# Antibody Fv variants against ribosomal protein bS20

The binding site on bacterial small ribosomal subunit protein bS20 is mostly helical and crowded with lysine and arginine. An antibody has to accommodate these long, positively charged side chains while also fitting the small alanines and serines between them. All structures and binding outcomes here come from computational prediction, and none is measured.

Target sequence: MANIKSAIKRAELNVKQNNRNSAQKSAMRSAIKAFEANPNEELFRAASSSIDKAKSKGLIHKNKASRDKARLASKLAK

Starting Fv: VH: QITLKESGPTLVKPTQTLTLTCTVSGFSLTRSQVNWIRQPPGKALEWLGVIRGIDNKDYNAAFMSRLTITKDNSKNQVVLTMNNMDPVDTATYYCAREYSSYGSVALDYWGQGTLVTVSS VL: DIQMTQSPSSLSASVGDRVTITCKASQDVFSYLAWYQQKPGKAPKLLIYDADTRHTGVPDRFSGSGYGTDFTFTISSLQPEDIATYFCQQDLNGEFTFGQGTKLEIK

Predicted structure:
Amino acid sequence: MANIKSAIKRAELNVKQNNRNSAQKSAMRSAIKAFEANPNEELFRAASSSIDKAKSKGLIHKNKASRDKARLASKLAK
Amino acid sequence: QITLKESGPTLVKPTQTLTLTCTVSGFSLTRSQVNWIRQPPGKALEWLGVIRGIDNKDYNAAFMSRLTITKDNSKNQVVLTMNNMDPVDTATYYCAREYSSYGSVALDYWGQGTLVTVSS
Amino acid sequence: DIQMTQSPSSLSASVGDRVTITCKASQDVFSYLAWYQQKPGKAPKLLIYDADTRHTGVPDRFSGSGYGTDFTFTISSLQPEDIATYFCQQDLNGEFTFGQGTKLEIK
């Protein structure tokens, strides 16, 4: 009984964790992924805007927003 | 093939300035971020700072008053300068390249490290 | 500053055993967590990033899970070459902090 209940609870926690992982693939993470696959100015602006929106909503700290934008900008360097 | 290699003095005296050079190959410093990390003997890794392809920098707050990271893109070199060395700064020093995916950041290629001993 | 606390600090296990190591963050880091392997005298090697994603070339026996503050790293069937120190790293606010490490030995 205890082992079966533990296994069911573990399975439920795994589903919640997978849902959270999918939710973390937000518009910001998708825009960053798109830019990383094909670095260009248009996709950089989209990713940067998405990072700034996430910062404005309190989803990421301002320091992470600044550092993520700087890292992406480096991928446009020739 | 991607490589990083640390070079510089292995012994410094207290109060002296440490200068270490990270020489990279197989990737461009104009498009990549290079971090400095140290590991005191038997202790946890400590992140020191990063220099990015666009030359901006961030430092660990605990060290920022005595750290400078610079680079020369044409020479494939990243330079760490750390002032006022103390015996507690004895550690193996590493440079490492950033890897990022979906905004998650890790360090995928590391140099072999160089042990710097600070003693009289 | 985000503190990362690993448990246990050391452990001893036999070849073929399932090994589990935990990492606890002092605040919510979402999935921004990586796991490294470090063999004596060598630089760390990246195993897991984004909490649960294996880096290229990492064997299937290594896995990670967790979200928020509580993370686990698992070796499903311990091999002799897995003797190392394992540690986690967070990157929520752009300043990396590392766990103190878990030293893994073979009985």

Binder residues carry H: (heavy) or L: (light), and target residues have no prefix. Numbering is sequential along each chain. Each mutant is made from, and compared with, the best design so far, called the template.

## 1. H:Tyr102

The substitution is H:tyrosine 102 to glycine, in CDR-H3, where the ring lies against Arg29 and Lys33. Predicted binding is greatly improved, and this mutant becomes the template. The glycine backbone hydrogen-bonds to Arg29 and Glu36, while Arg71 trades its contacts with H:Ser100 for a salt bridge to H:Glu98. Removing the ring probably lets the loop settle closer to the helix.

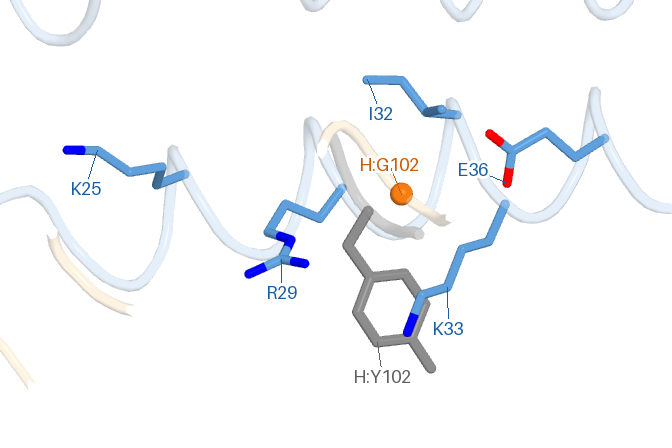
H:tyrosine 102 (gray) to glycine (orange), with target residues including Arg29, Lys33 and Glu36 in blue. Each close-up shows one of several predicted models, with close polar atoms joined by dashes; the description keeps to bonds found in a majority of the models.

## 2. H:Asn56

H:asparagine 56 to arginine replaces a CDR-H2 residue that only grazes Ala70. The mutant is predicted to bind much worse. No reliable pose emerges, but another positive charge near H:Arg52 and the target's Arg67 may be too much.

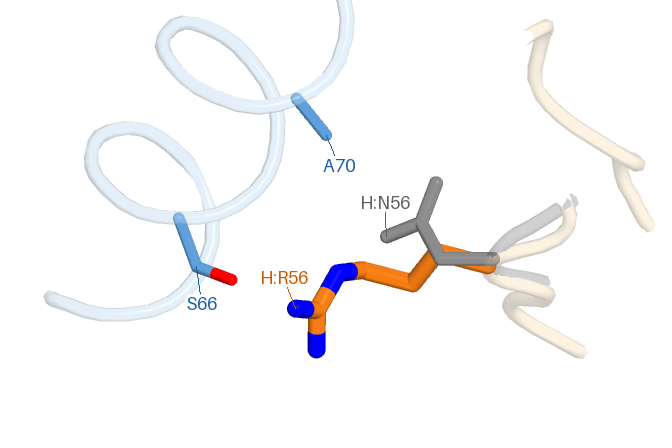
H:asparagine 56 to arginine, overlaid on the template's pose near Ser66 and Ala70.

## 3. H:Gln33

H:glutamine 33 to alanine shortens a CDR-H1 side chain that rests on Arg71 and hydrogen-bonds to Ser74. Predicted affinity is far lower. Alanine keeps neither contact, and a new hydrogen bond from H:Arg31 to the Lys75 backbone apparently cannot compensate.

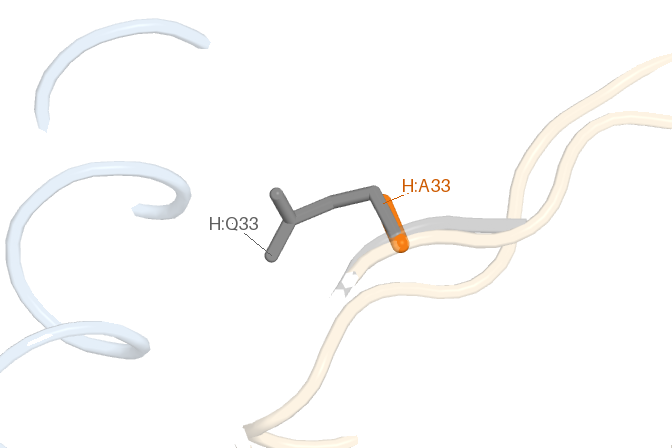
H:glutamine 33 to alanine, with the template overlaid on the mutant's pose.

## 4. H:Arg31

H:arginine 31 to asparagine alters a CDR-H1 residue lying against Ala77. Predicted binding is reduced. Asparagine only brushes Ser74, Lys75 and Ala77, suggesting that arginine's reach helps in this setting.

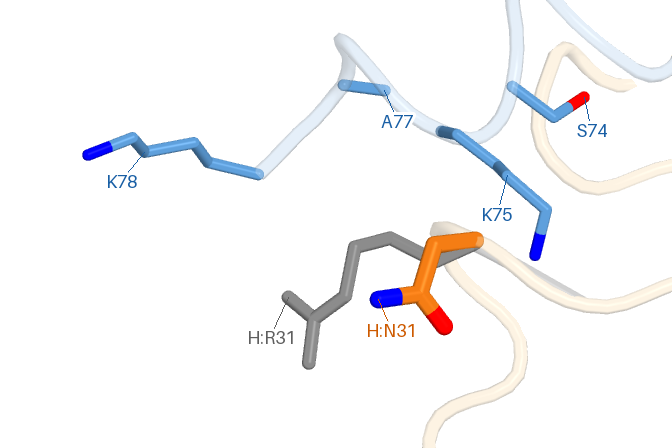
H:arginine 31 to asparagine, near Ser74, Lys75, Ala77 and Lys78.

## 5. H:Ile54, H:Gly102, L:Ser31

This mutant combines H:isoleucine 54 to valine, H:glycine 102 to alanine and L:serine 31 to arginine. The isoleucine covers Ala70, Ala73 and Ser74, the glycine backbone bonds to Arg29 and Glu36, and the serine skims Arg29.

Predicted binding is essentially unchanged, and the template stays. Valine and alanine preserve the old contacts, which may explain the tolerance. Alanine also meets Arg29 and Lys33, while L:Arg31 packs against Arg29 despite their like charges.

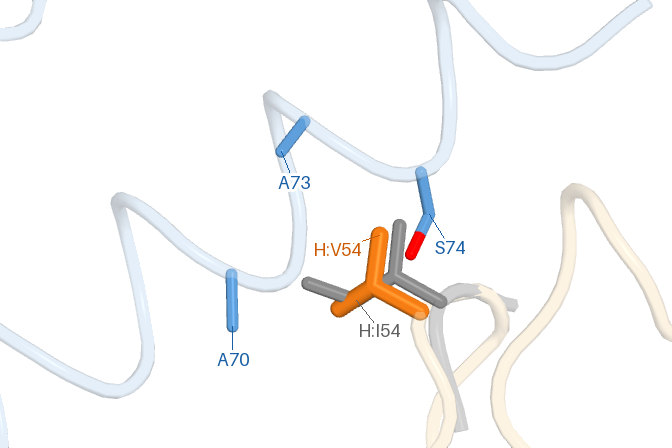
H:isoleucine 54 to valine, beside Ala70, Ala73 and Ser74.

## 6. H:Gly102, H:Gly103, L:Ser31

H:glycine 102 to tyrosine comes with H:glycine 103 to leucine and L:serine 31 to aspartate. The first glycine's backbone bonds to Arg29 and Glu36 and the second's to Lys64, while the serine grazes Arg29.

Predicted affinity is much lower, and the complex cannot be placed with confidence. Two bulky side chains plausibly keep CDR-H3 from approaching the target.

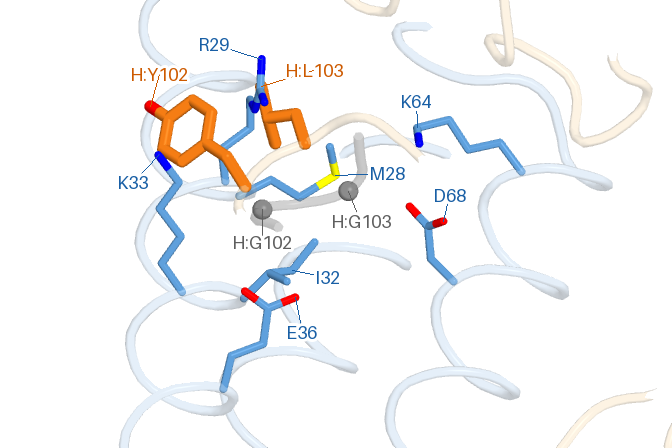
H:glycine 102 to tyrosine and H:glycine 103 to leucine, overlaid on the template's pose near Arg29, Glu36 and Lys64.

## 7. H:Ile54, H:Ser104, L:Phe30

The substitutions are H:isoleucine 54 to leucine, H:serine 104 to glycine and L:phenylalanine 30 to leucine. The isoleucine sits on Ala70, Ala73 and Ser74, the serine hydrogen-bonds to Arg29, and the phenylalanine leans on Lys25.

The mutant is predicted to bind worse. Lys25 packing survives, but H:Leu54 misses Ala70 and H:Gly104 releases Arg29. The backbone bonds from H:53 and H:54 to Ser74 disappear, as does the H:Glu98 salt bridge. Any of these losses could contribute.

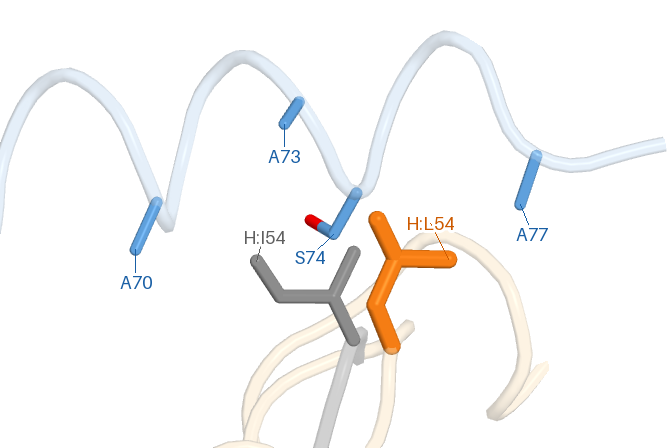
H:isoleucine 54 to leucine, near Ala70, Ala73, Ser74 and Ala77.

## 8. H:Arg52

H:arginine 52 to tyrosine changes a CDR-H2 residue that touches Arg67 and Ala70, with its charge close to Arg67 and Arg71. Predicted affinity is higher, so the substitution joins the template. Tyrosine packs against all three residues. Its neutral ring likely relieves repulsion while giving the arginines a surface to lie on.

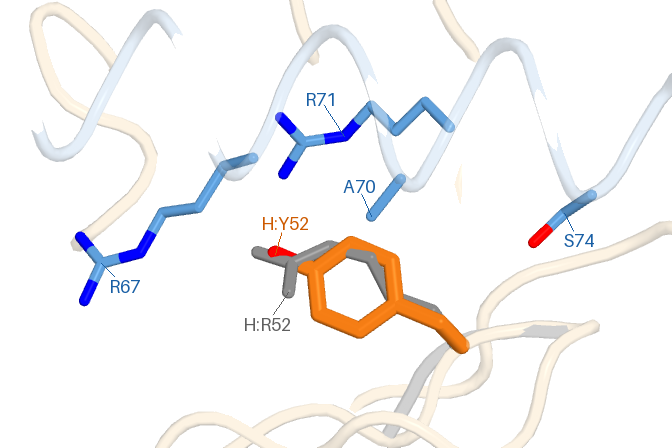
H:arginine 52 to tyrosine, among Arg67, Ala70, Arg71 and Ser74.

## 9. H:Arg31, H:Gly102, H:Ser104

H:arginine 31 to glutamine accompanies H:glycine 102 to arginine and H:serine 104 to methionine. In this template H:Arg31 only brushes Ser74, Lys75 and Ala77, the glycine bonds to Arg29 and Glu36, and the serine skims Arg29.

Predicted binding is reduced. Glutamine and methionine remain marginal, while H:Arg102 keeps the backbone bonds but puts its charge beside Arg29, a possible cost. Elsewhere, L:Asp91 gains a salt bridge to Lys64 and L:Asn93 loses a backbone bond to Arg67.

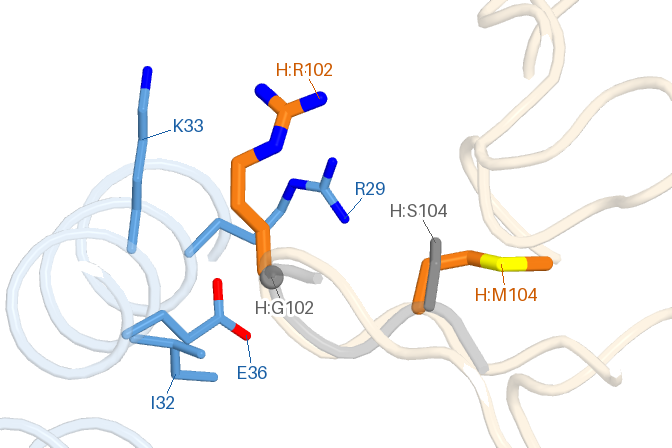
H:glycine 102 to arginine and H:serine 104 to methionine, near Arg29, Lys33 and Glu36.

## 10. H:Arg31, H:Gln33, H:Gly102

This mutant carries H:arginine 31 to lysine, H:glutamine 33 to aspartate and H:glycine 102 to tyrosine. The arginine lies loosely near Ala77, the glutamine engages Arg71 and Ser74, and the glycine bonds to Arg29 and Glu36.

It is predicted to bind far worse. Lysine stays peripheral, aspartate holds Ser74 but loses Arg71, and tyrosine gives up the Glu36 bond. Mutant 1 suggests that the tyrosine is part of the cause.

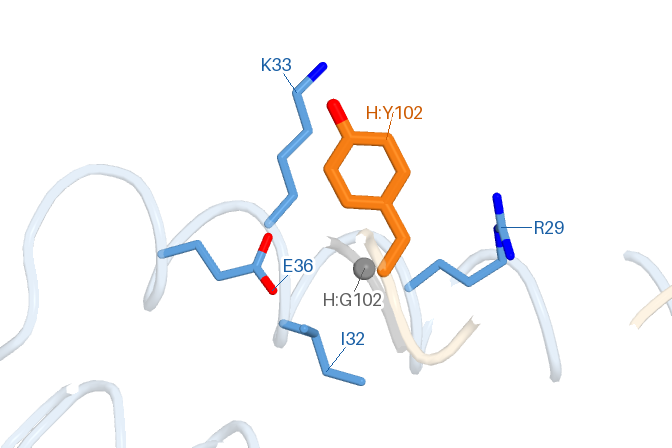
H:glycine 102 to tyrosine, beside Arg29, Ile32, Lys33 and Glu36.

## 11. H:Gly103

H:glycine 103 to arginine adds a side chain where the backbone hydrogen-bonds to Lys64. Predicted binding is sharply reduced, with no dependable pose. There is probably little room here, particularly for a cation near Arg29 and Lys64.

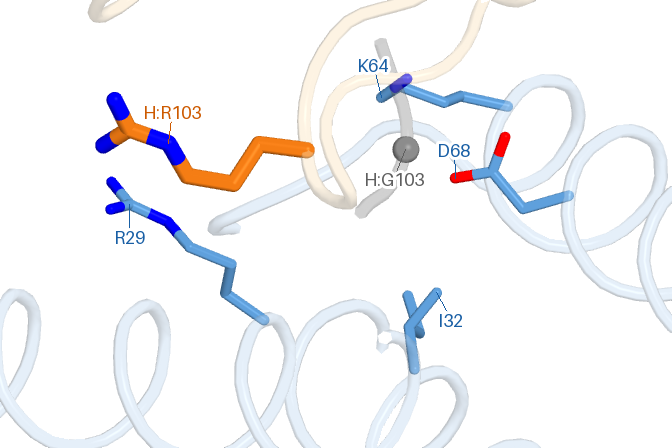
H:glycine 103 to arginine, with Arg29, Ile32, Lys64 and Asp68.

## 12. H:Val105

H:valine 105 to glutamate replaces a CDR-H3 residue packed against Arg71. Predicted affinity is lower. Glutamate forms salt bridges with Lys64 and Arg71 but also approaches Asp68. That repulsion, with the cost of burying a charge, may outweigh the new pairs.

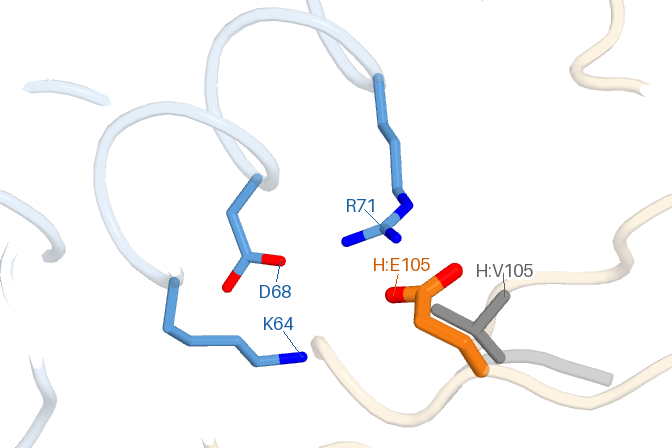
H:valine 105 to glutamate, among Lys64, Asp68 and Arg71.

## 13. H:Glu98, H:Ser100, L:Phe30

H:glutamate 98 to glutamine is combined with H:serine 100 to arginine and L:phenylalanine 30 to threonine. The glutamate pairs with Arg71, the serine grazes Glu36, Arg71 and Lys75, and the phenylalanine rests on Lys25.

The mutant is predicted to bind much worse, and its pose is uncertain. Removing an acid while adding a base near Arg71 is a plausible cause.

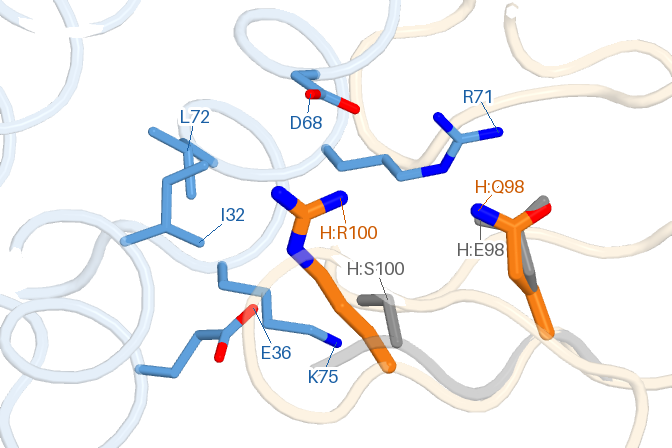
H:glutamate 98 to glutamine and H:serine 100 to arginine, overlaid on the template's pose near Glu36, Arg71 and Lys75.

## 14. H:Asn56, L:Phe30, L:Leu92

The substitutions are H:asparagine 56 to arginine, L:phenylalanine 30 to aspartate and L:leucine 92 to alanine. The phenylalanine lies on Lys25, while the asparagine and leucine lightly touch Ala70 and Lys64, respectively.

Predicted binding is improved, and all three enter the template. H:Arg56 hydrogen-bonds to Ser66 and lies against Ala70, although Arg67 is close. L:Asp30 forms a salt bridge with Lys25 and L:Asp91 gains one with Lys64, while L:Ala92 makes little contact. The contrast with mutant 2 may reflect the neutral residue now at H:52 or the accompanying light-chain substitutions.

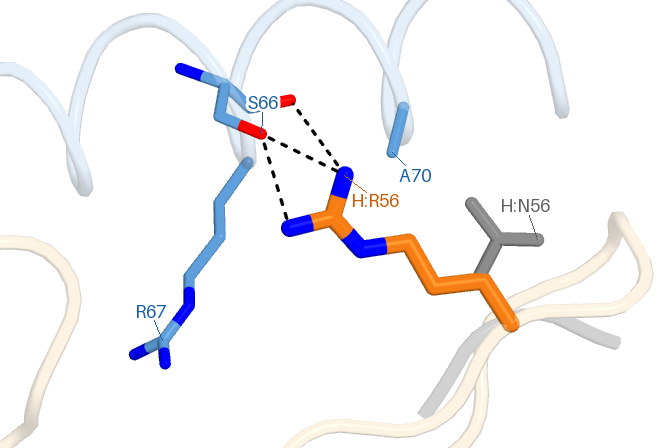
H:asparagine 56 to arginine near Ser66, Arg67 and Ala70, with the previous template overlaid on the new pose.

## 15. H:Tyr52, H:Arg56, L:Gly94

H:tyrosine 52 to tryptophan comes with H:arginine 56 to threonine and L:glycine 94 to glutamine. The tyrosine spans Arg67, Ala70 and Arg71, the arginine holds Ser66 and Ala70, and the glycine backbone bonds to Arg67.

Predicted affinity is far lower. Glutamine retains the backbone bond, but tryptophan misses Arg71 and threonine makes no lasting contact. H:Asp58 stops packing on Arg67, and L:Asp91 loses its backbone bond to Lys64. A poorer CDR-H2 fit seems likely.

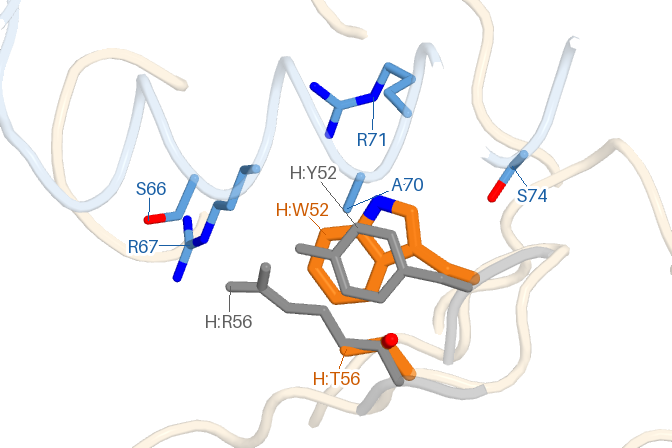
H:tyrosine 52 to tryptophan and H:arginine 56 to threonine, near Ser66, Arg67, Ala70 and Arg71.

## 16. H:Thr30, H:Arg31, L:Asp50

This mutant has H:threonine 30 to isoleucine, H:arginine 31 to asparagine and L:aspartate 50 to tryptophan. The threonine skims the target's C-terminal end, the arginine rests on Ala77, and the aspartate pairs with Arg29.

Predicted affinity is about the same, so the template is kept. Isoleucine meets Ala77, asparagine bonds to the Ser74 and Ala77 backbones, and tryptophan replaces the Arg29 salt bridge with packing. Gains and losses may cancel.

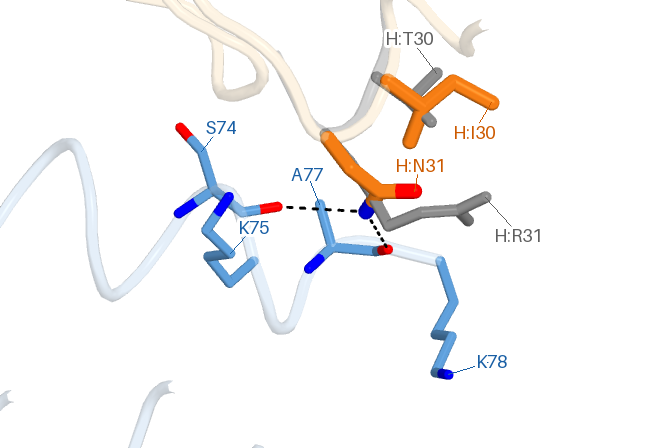
H:threonine 30 to isoleucine and H:arginine 31 to asparagine, near Ser74, Ala77 and Lys78.

## 17. H:Ser100

H:serine 100 to tyrosine enlarges a residue in faint contact with Glu36 and Lys75. Predicted binding is roughly unchanged, and serine stays in the template. The ring packs against Ile32, Asp68 and Arg71 and hydrogen-bonds to Asp68. The contacts do not explain the lack of gain.

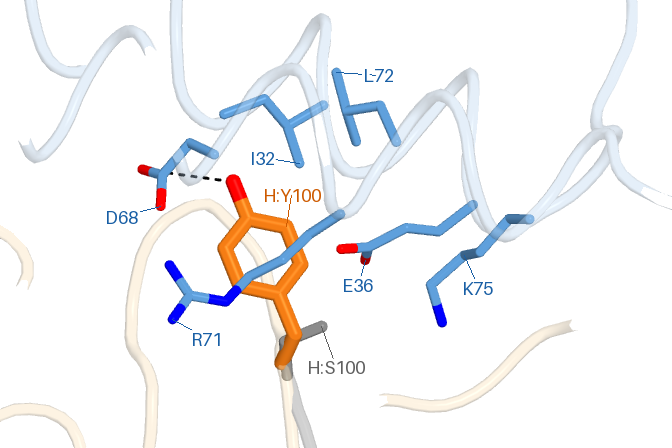
H:serine 100 to tyrosine, beside Ile32, Asp68 and Arg71.

## 18. H:Glu98, H:Gly103, L:Asp28

H:glutamate 98 to tyrosine accompanies H:glycine 103 to serine and L:aspartate 28 to tyrosine. The glutamate pairs with Arg71, the glycine bonds to Lys64, and the aspartate has no stable partner on the target.

Predicted binding is greatly reduced, and no trustworthy pose results. Losing the acid or crowding H:103 could be responsible.

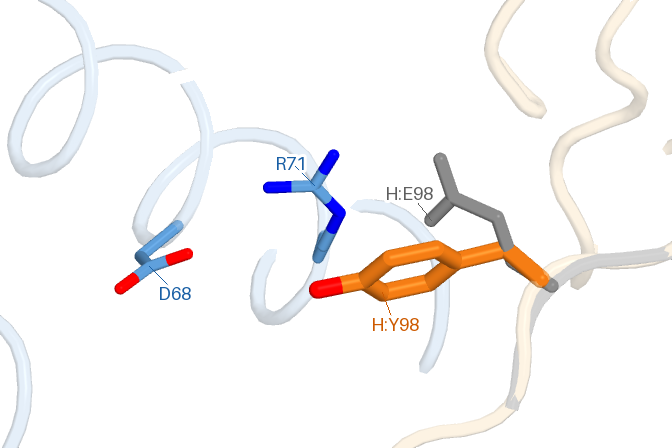
H:glutamate 98 to tyrosine, overlaid on the template's pose near Asp68 and Arg71.

## The best design and what the predictions favor

Mutant 14 is the best overall and is predicted to bind far better than the start. It carries H:Tyr52, H:Arg56, H:Gly102, L:Asp30 and L:Ala92.

Final Fv: VH: QITLKESGPTLVKPTQTLTLTCTVSGFSLTRSQVNWIRQPPGKALEWLGVIYGIDRKDYNAAFMSRLTITKDNSKNQVVLTMNNMDPVDTATYYCAREYSSGGSVALDYWGQGTLVTVSS VL: DIQMTQSPSSLSASVGDRVTITCKASQDVDSYLAWYQQKPGKAPKLLIYDADTRHTGVPDRFSGSGYGTDFTFTISSLQPEDIATYFCQQDANGEFTFGQGTKLEIK

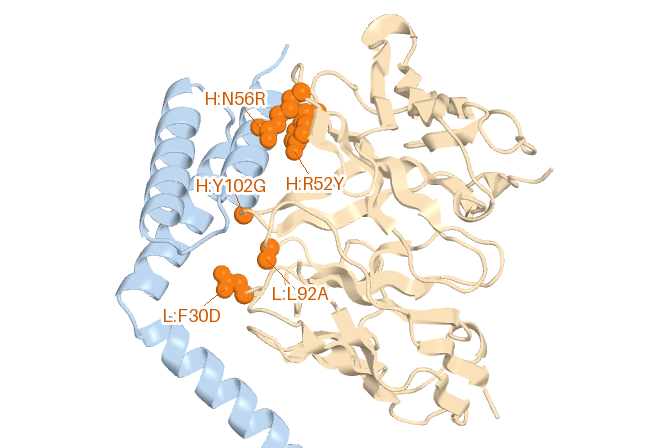
The final complex, with the target pale blue, the binder pale orange and side chains that differ from the start as orange spheres.

The predictions favor a slim CDR-H3 whose backbone reaches the target, with glycine or perhaps alanine at H:102 and glycine at H:103. Along the helix from Arg67 to Ser74, they favor neutral packing residues: glutamine at H:33, tyrosine at H:52, isoleucine or perhaps valine at H:54, and valine at H:105.

In the best model, acids meet the surrounding positive charges. H:Asp58 pairs with Arg67, H:Glu98 with Arg71, L:Asp30 with Lys25, L:Asp50 with Arg29 and L:Asp91 with Lys64, though none is tested alone. Arginine at H:56 reaches Ser66, but its value appears to depend on context.

The predictions argue against bulk at H:102 or H:103, a truncated H:33, positive charge at H:52, and an acid at H:105 beside Asp68.